Design review of a minibinder against a bacterial pyrophosphokinase

The target is 2-amino-4-hydroxy-6-hydroxymethyldihydropteridine pyrophosphokinase, a bacterial enzyme of folate synthesis.

Target sequence: MVWACVGIGSNIEPGQNVRRALAELRRRFGALTISTIYANPAVGFAGDDFLNLAVKFATALPVHELAAQLRAIEARHPARGGAAKFTARALDLDLLLYGDRVVDSPSLRVPRPEITRYAFVLRPLAEIAGDCLHPLLGVTLAELWVRFDRSQALLRPIVLPIE

Starting binder, 74 residues: SDDDDEEAIEEAIEELAEAVAEVIEILREILDNPEGLSYEMLAELYEALKEAKYALQHVMIVLAERRARRRRRR

Modelled complex:
Amino acid sequence: MVWACVGIGSNIEPGQNVRRALAELRRRFGALTISTIYANPAVGFAGDDFLNLAVKFATALPVHELAAQLRAIEARHPARGGAAKFTARALDLDLLLYGDRVVDSPSLRVPRPEITRYAFVLRPLAEIAGDCLHPLLGVTLAELWVRFDRSQALLRPIVLPIE
Amino acid sequence: SDDDDEEAIEEAIEELAEAVAEVIEILREILDNPEGLSYEMLAELYEALKEAKYALQHVMIVLAERRARRRRRR
Repeated sequence: MVWACVGIGSNIEPGQNVRRALAELRRRFGALTISTIYANPAVGFAGDDFLNLAVKFATALPVHELAAQLRAIEARHPARGGAAKFTARALDLDLLLYGDRVVDSPSLRVPRPEITRYAFVLRPLAEIAGDCLHPLLGVTLAELWVRFDRSQALLRPIVLPIE
Repeated sequence: SDDDDEEAIEEAIEELAEAVAEVIEILREILDNPEGLSYEMLAELYEALKEAKYALQHVMIVLAERRARRRRRR
């Protein structure tokens, strides 16, 4: 059993799609630790902000099988038809961490490089897994968040009825 | 300040450009030998696209924040 951390993002009906994703992840992987949900503004879209959050759960699945199952869940939430655009996403699920494993292959990067690049990835992850070490950097995710350039971290926490 | 906003936007766009350049490099490899297209190359492309997606989201956030700051100055 290892702790897996998964990043979740959506900007198409994001409340509905986040709720659906959480229900499916709970059904497949059991009990989830769920971060605060953060809203990010989305310039260039009509109306919807991005929602970003992270979840943590225990799993016995091998890392590549877990990643494949996350891709399968994404595939069931395609962008709405018509003039779909690269920036329009019903659901993104990204394996951020898998215990202390380092995977560096063409098809899978764990820990994901975005953990240290973007507040909308790091903030929710550090909230639920702050005591975990980043396996490549050897510092905790909480310490990474303290060091992060917070002048550009204008995330807005929101409350969704998730049950 | 306006200078801080412009610098933040330029940095975000540079990150996006780097991510897109990686996507283009992989696509050029595929186009150079389409008969050799493999699952591994498509998985590599998929991962590069995820990185570009995150970079683009960041650009959109930085632009929205500049717009909000400019509205507050009035």

The site combines a charged region, including target R71, E74, R89, D92, D94 and R112, with an aromatic stretch around F50, Y118 and F120. The binder lays its second helix across both, reaching toward target L154. All structures and outcomes here are predictions, with no binding measurements behind them. Each design edits the incumbent, the best binder so far, and is compared with it. Edited positions always belong to the binder.

The first design changes A to K at position 43 and M to Y at position 60, and ranks level with the start, which stays the incumbent. The lysine keeps the contact with target S107 but brings a positive charge near R71. The tyrosine touches target F45 and F50, as methionine does, but loses A42.

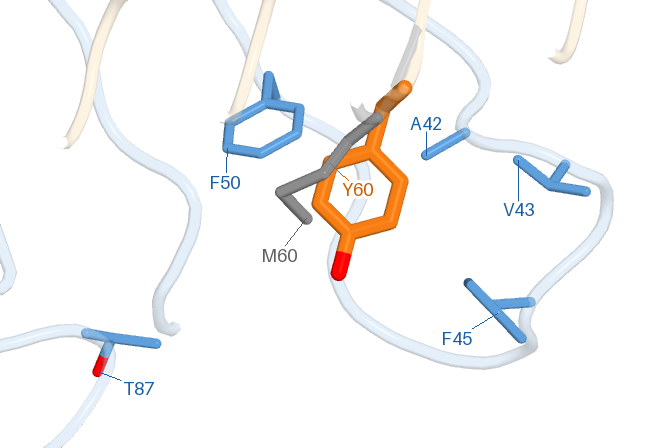
M to Y at position 60 near target A42, F45 and F50, with the old side chain gray, the new one orange and target residues blue. Only one of the repeated predictions is pictured each time, with dashes for its possible hydrogen bonds; the description keeps to bonds found in a majority of the models.

Changing E to W at position 65 leaves predicted affinity about the same, and the edit is dropped. Glutamate rests against target L154, and the larger tryptophan also reaches S151 and Q152. Covering more of this loop is evidently not enough in itself.

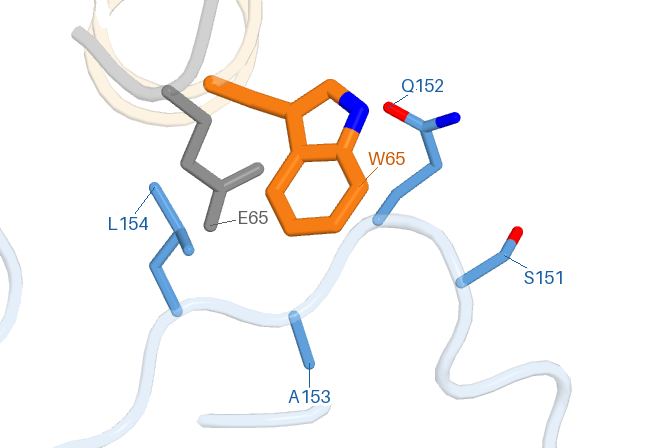
E to W at position 65, beside target S151, Q152 and L154.

With Y to R at position 54 and R to Q at position 69, the ranking holds steady and the incumbent stays. Arginine trades tyrosine's hydrogen bond to target D94 for salt bridges to D92 and D94. It also loses V121 and approaches the positive R89, which may offset those gains. Neither residue at position 69 makes a lasting target contact.

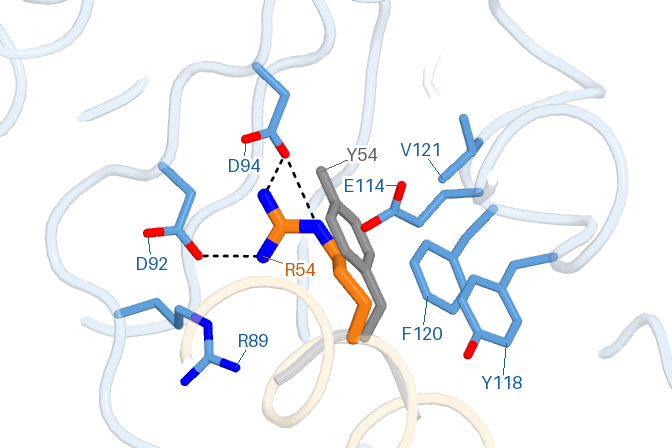
Y to R at position 54, among target R89, D92, D94 and F120.

L to R at position 49 increases predicted affinity, and this design becomes the incumbent. Leucine lies against target F86, whereas arginine has no persistent partner in this model, so the contacts do not explain the gain.

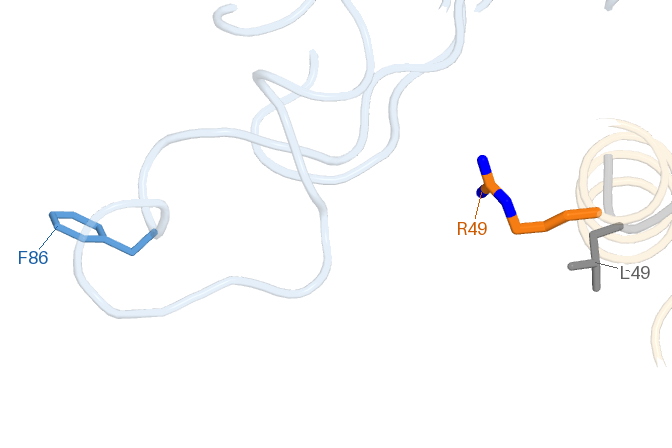
L to R at position 49, with target F86.

E to D at position 44 ranks lower and is discarded. Both acids touch target P106. Aspartate is a methylene shorter and may sit less well against the proline ring, but the contacts show no difference.

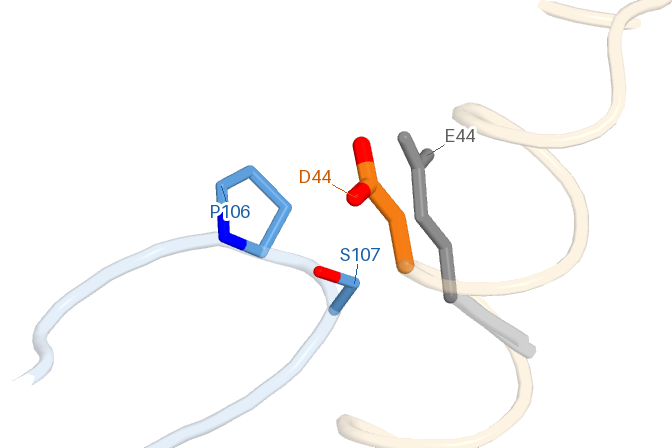
E to D at position 44, near target P106 and S107.

The next design pairs Y to F at position 54 with L to Y at position 56. Predicted affinity increases, and both edits are carried forward. Phenylalanine gives up the hydrogen bond to target D94 but still nestles among D94, E114, Y118, F120 and V121. At position 56, where the incumbent's leucine has no stable contact, tyrosine reaches the ring of target F50. Either edit could account for the gain.

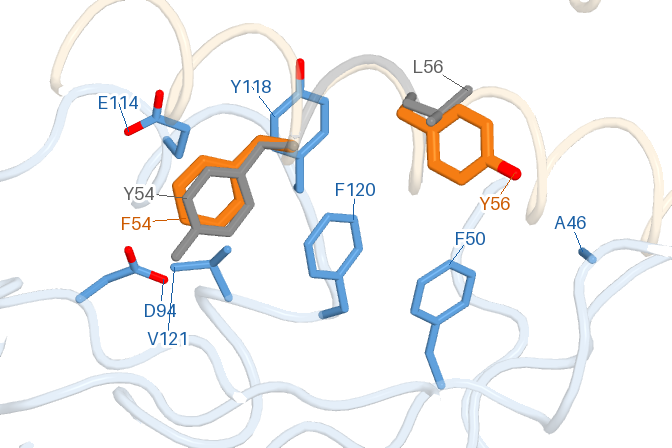
Y to F at position 54 and L to Y at position 56, with target F50, D94, Y118 and F120.

A to I at position 43 ranks higher and joins the incumbent. Alanine only grazes target S107, while isoleucine sits against both S107 and R71. A larger nonpolar group probably fills this space without the charge repulsion that lysine brings. Farther along, binder M60 and A64 pick up target F45 and V43, respectively.

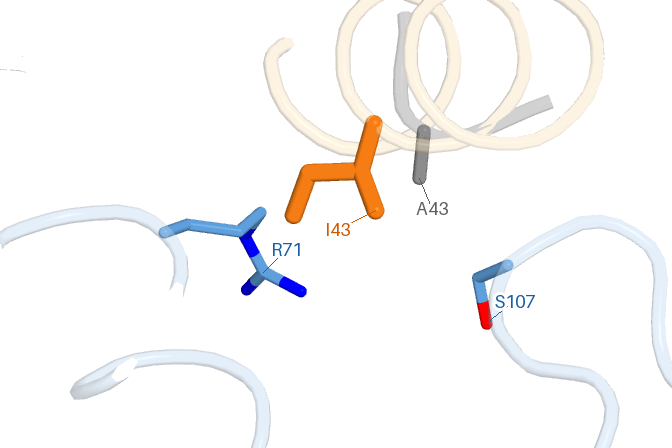
A to I at position 43, beside target R71 and S107.

Combining E to D at position 51 with F to Y at position 54 decreases predicted affinity, so neither is kept. Aspartate forms salt bridges with target R109 and R112 while remaining, like glutamate, near the negative E114. Tyrosine restores the hydrogen bond to target D94. Polar groups must shed water to make such bonds, which may cancel their benefit, though the loss cannot be assigned to one edit.

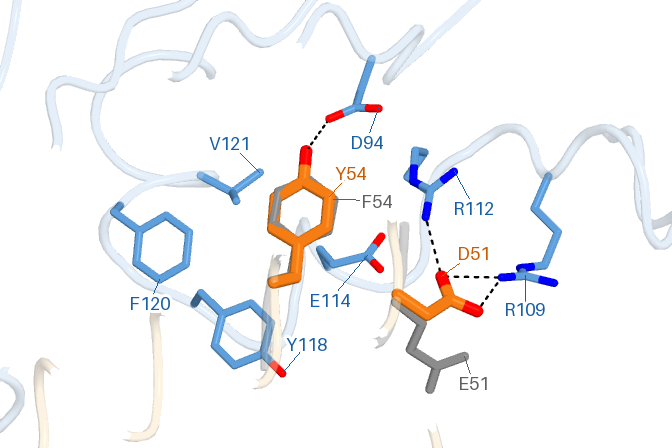
E to D at position 51 and F to Y at position 54, with target D94, R109, R112 and E114.

Q to F at position 57, together with R to F at position 67, ranks lower and is set aside. Phenylalanine at 57 keeps glutamine's contacts with target F50 and F120 but cannot make its hydrogen bonds to N40 and N52. That is the likelier cost, since position 67 only brushes target V43 before and after.

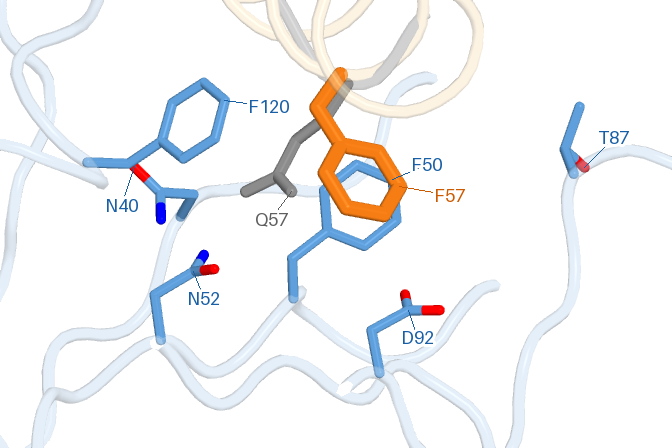
Q to F at position 57, among target N40, F50, N52 and F120.

E to R at position 51 and A to W at position 64 leave the ranking essentially unchanged, and the incumbent stands. Arginine removes the repulsion with target E114 but makes only marginal contacts, mostly with target arginines. Tryptophan adds target L154 to alanine's P41 and V43. Meanwhile binder K53 loses its salt bridge to target D94, so gains and losses may balance.

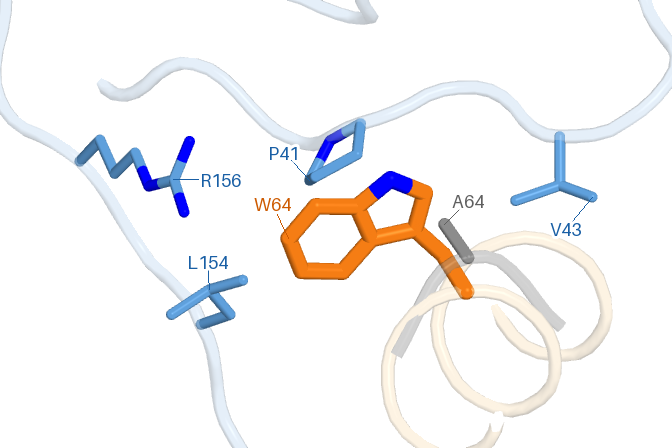
A to W at position 64, near target P41, V43 and L154.

On changing F to W at position 54, predicted affinity decreases sharply, and phenylalanine stays. Tryptophan keeps most of the same neighbours but loses target V121 and meets R112, while binder K50 loses its own contact with that arginine. Since flexible arginine is tolerated at 54 in an earlier design, the trouble is probably the broad, rigid double ring.

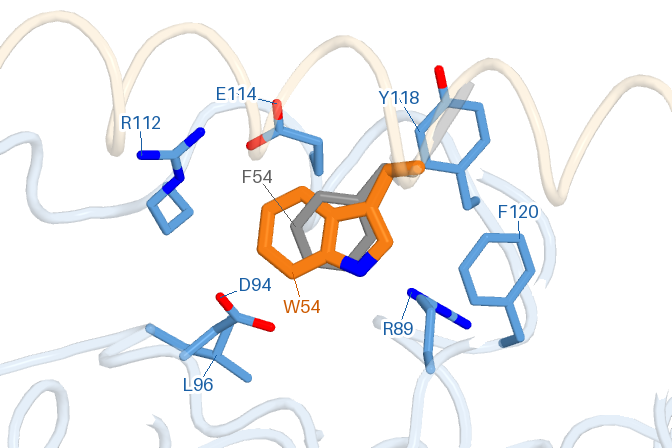
F to W at position 54, among target D94, R112, Y118 and F120.

A design with E to T at position 11 and E to Q at position 65 ranks alongside the incumbent and is not adopted. Position 11, in the first helix, stays clear of the target. Glutamate at 65 only skims target A153 and L154, while glutamine contacts Q152 and L154 and hydrogen bonds to the Q152 backbone, to no evident benefit.

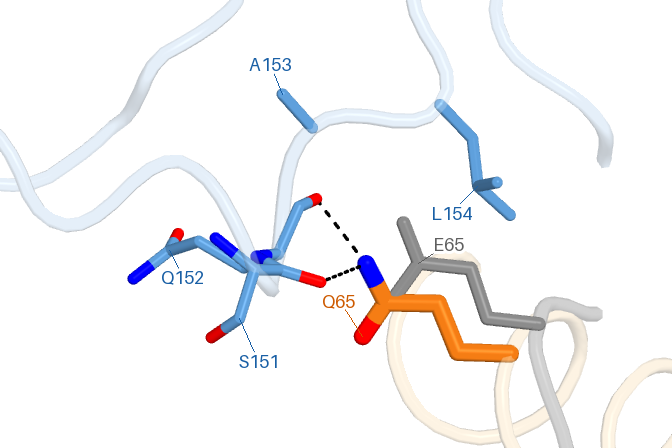
E to Q at position 65, beside target Q152, A153 and L154.

E to R at position 51, now paired with E to I at position 65, increases predicted affinity and gives a new incumbent. Arginine again relieves the repulsion with target E114 while making little contact. Isoleucine settles against target Q152, A153 and L154, and binder A8 and V62 also close on Q152. A compact nonpolar group may suit this loop better than tryptophan or glutamine, although isoleucine is not tested alone.

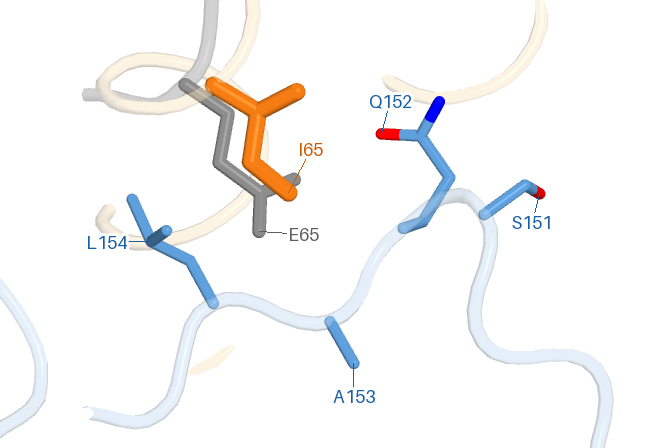
E to I at position 65, beside target Q152, A153 and L154.

A to M at position 55 with Q to E at position 57 ranks lower, and both are dropped. Methionine, like alanine, hardly reaches target Y118. Glutamate exchanges the hydrogen bond to target N52 for a salt bridge to R89, and binder E15 loses its hold on target Y118. Both replacements of glutamine forfeit the N52 bond, which suggests that it matters, though each comes with another edit.

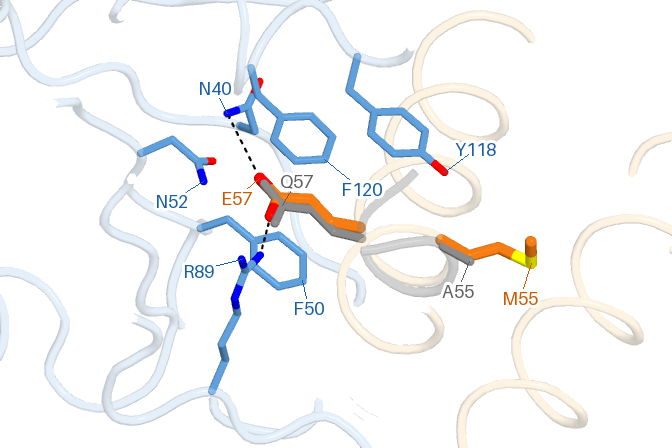
A to M at position 55 and Q to E at position 57, with target N52, R89 and Y118.

Predicted affinity hardly moves with Y to I at position 46 and A to S at position 55, so the incumbent remains. Tyrosine touches target R71, E74 and R89 and hydrogen bonds to E74, while isoleucine keeps only a faint contact with R89. Position 55 stays at the fringe of target Y118. The tyrosine appears dispensable despite its contacts.

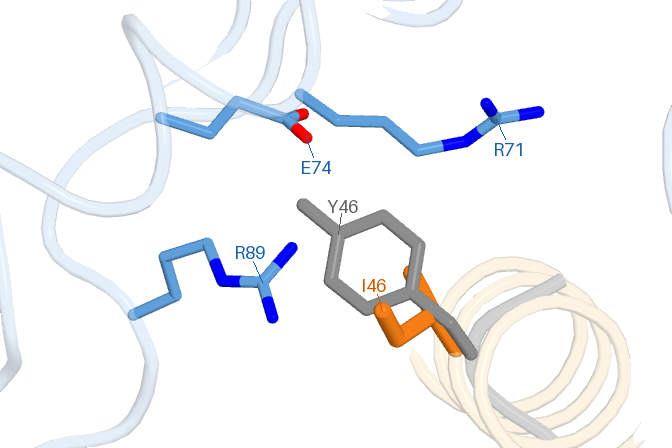
Y to I at position 46, near target R71, E74 and R89.

E to N at position 47 ranks about the same and is not retained. The salt bridge to target R112 gives way to a hydrogen bond with the S107 backbone, and binder K50 shifts from the target's L93 backbone toward D92. One polar arrangement seems to substitute for another.

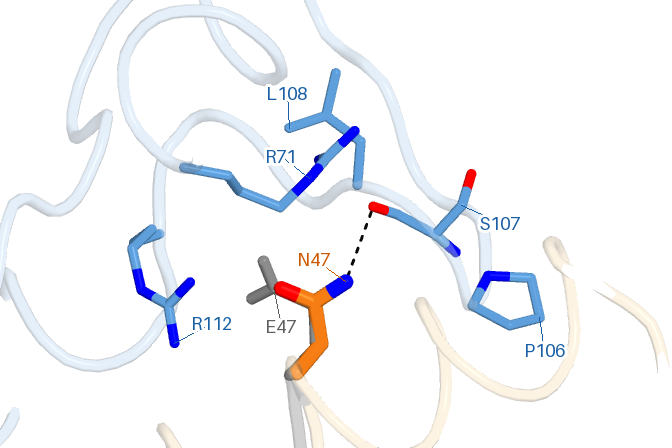
E to N at position 47, near target S107 and R112.

E to H at position 44 and K to R at position 50 make no clear difference to the ranking and are left out. Histidine touches target P106 as glutamate does. Arginine keeps lysine's salt bridges to target E74 and D94 and adds D92, but loses the L93 backbone hydrogen bond and approaches the positive R89, plausibly an even trade.

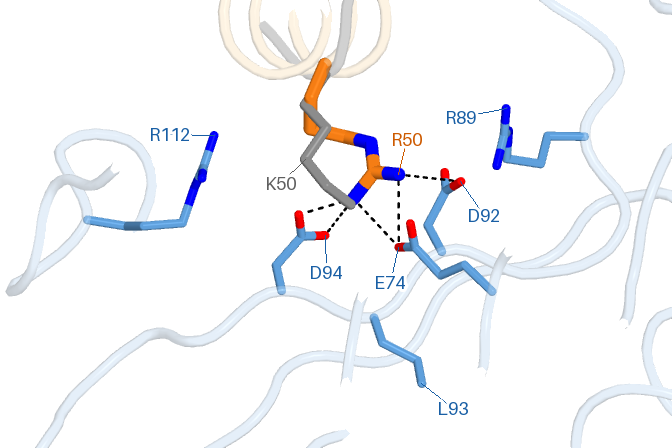
K to R at position 50, among target E74, R89, D92, L93 and D94.

With Y to D at position 46 and A to W at position 64, predicted affinity increases and the design becomes the incumbent. Aspartate replaces tyrosine's contacts with a salt bridge to target R89, despite lying near the negative E74. Tryptophan keeps alanine's contact with target P41 and extends to L154. The same tryptophan brings no gain in its earlier pairing, so the benefit may come from the aspartate, the changed background or the combination.

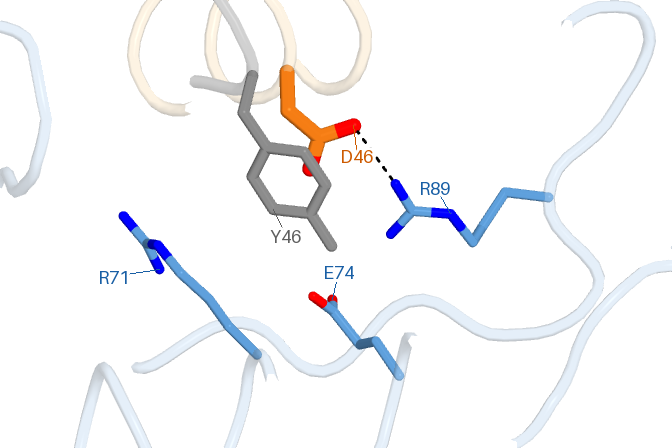
Y to D at position 46, near target R71, E74 and R89.

That design is the best overall, ranking far higher than the start with a confidently predicted interface. It carries the edits I43, D46, R49, R51, F54, Y56, W64 and I65. In its model, binder R49 does find partners, lying against target R89 and forming a salt bridge with D92.

Final binder: SDDDDEEAIEEAIEELAEAVAEVIEILREILDNPEGLSYEMLIELDEARKRAKFAYQHVMIVLWIRRARRRRRR

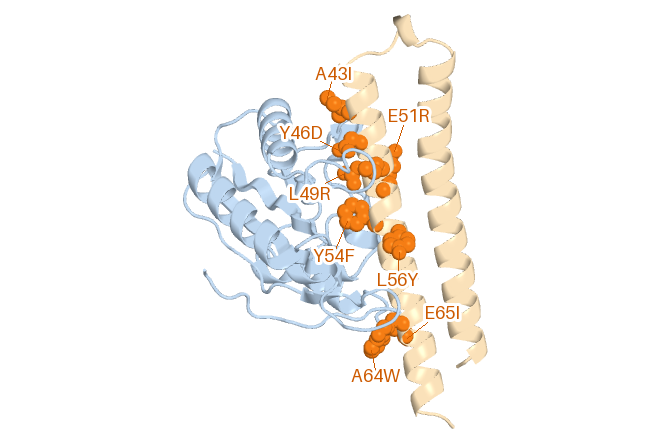
The whole final complex, with the target pale blue, the binder pale orange and side chains that differ from the start as orange spheres.

Against this target, the predictions favor a helix with polar groups over the charged region and nonpolar groups on either side. The clearest preferences, from single edits, are isoleucine at binder position 43 against target R71 and S107, glutamate over aspartate at 44, arginine at 49, and phenylalanine over tryptophan at 54, beside target Y118, F120 and V121.

With less certainty, paired edits favor aspartate at binder position 46 facing target R89, arginine at 51 near E114, tyrosine at 56 against F50, and glutamine at 57 to hydrogen bond with N52. They also favor tryptophan at 64 and isoleucine at 65 around target L154. Position 50 is positively charged in every design, facing target E74 and D94, and seems to accept lysine or arginine, while 47 accepts glutamate or asparagine.

Above all, the predictions argue against tryptophan at position 54, and more tentatively against giving up glutamine at 57. They also caution against adding salt bridges or hydrogen bonds for their own sake, since several designs that gain them rank no higher.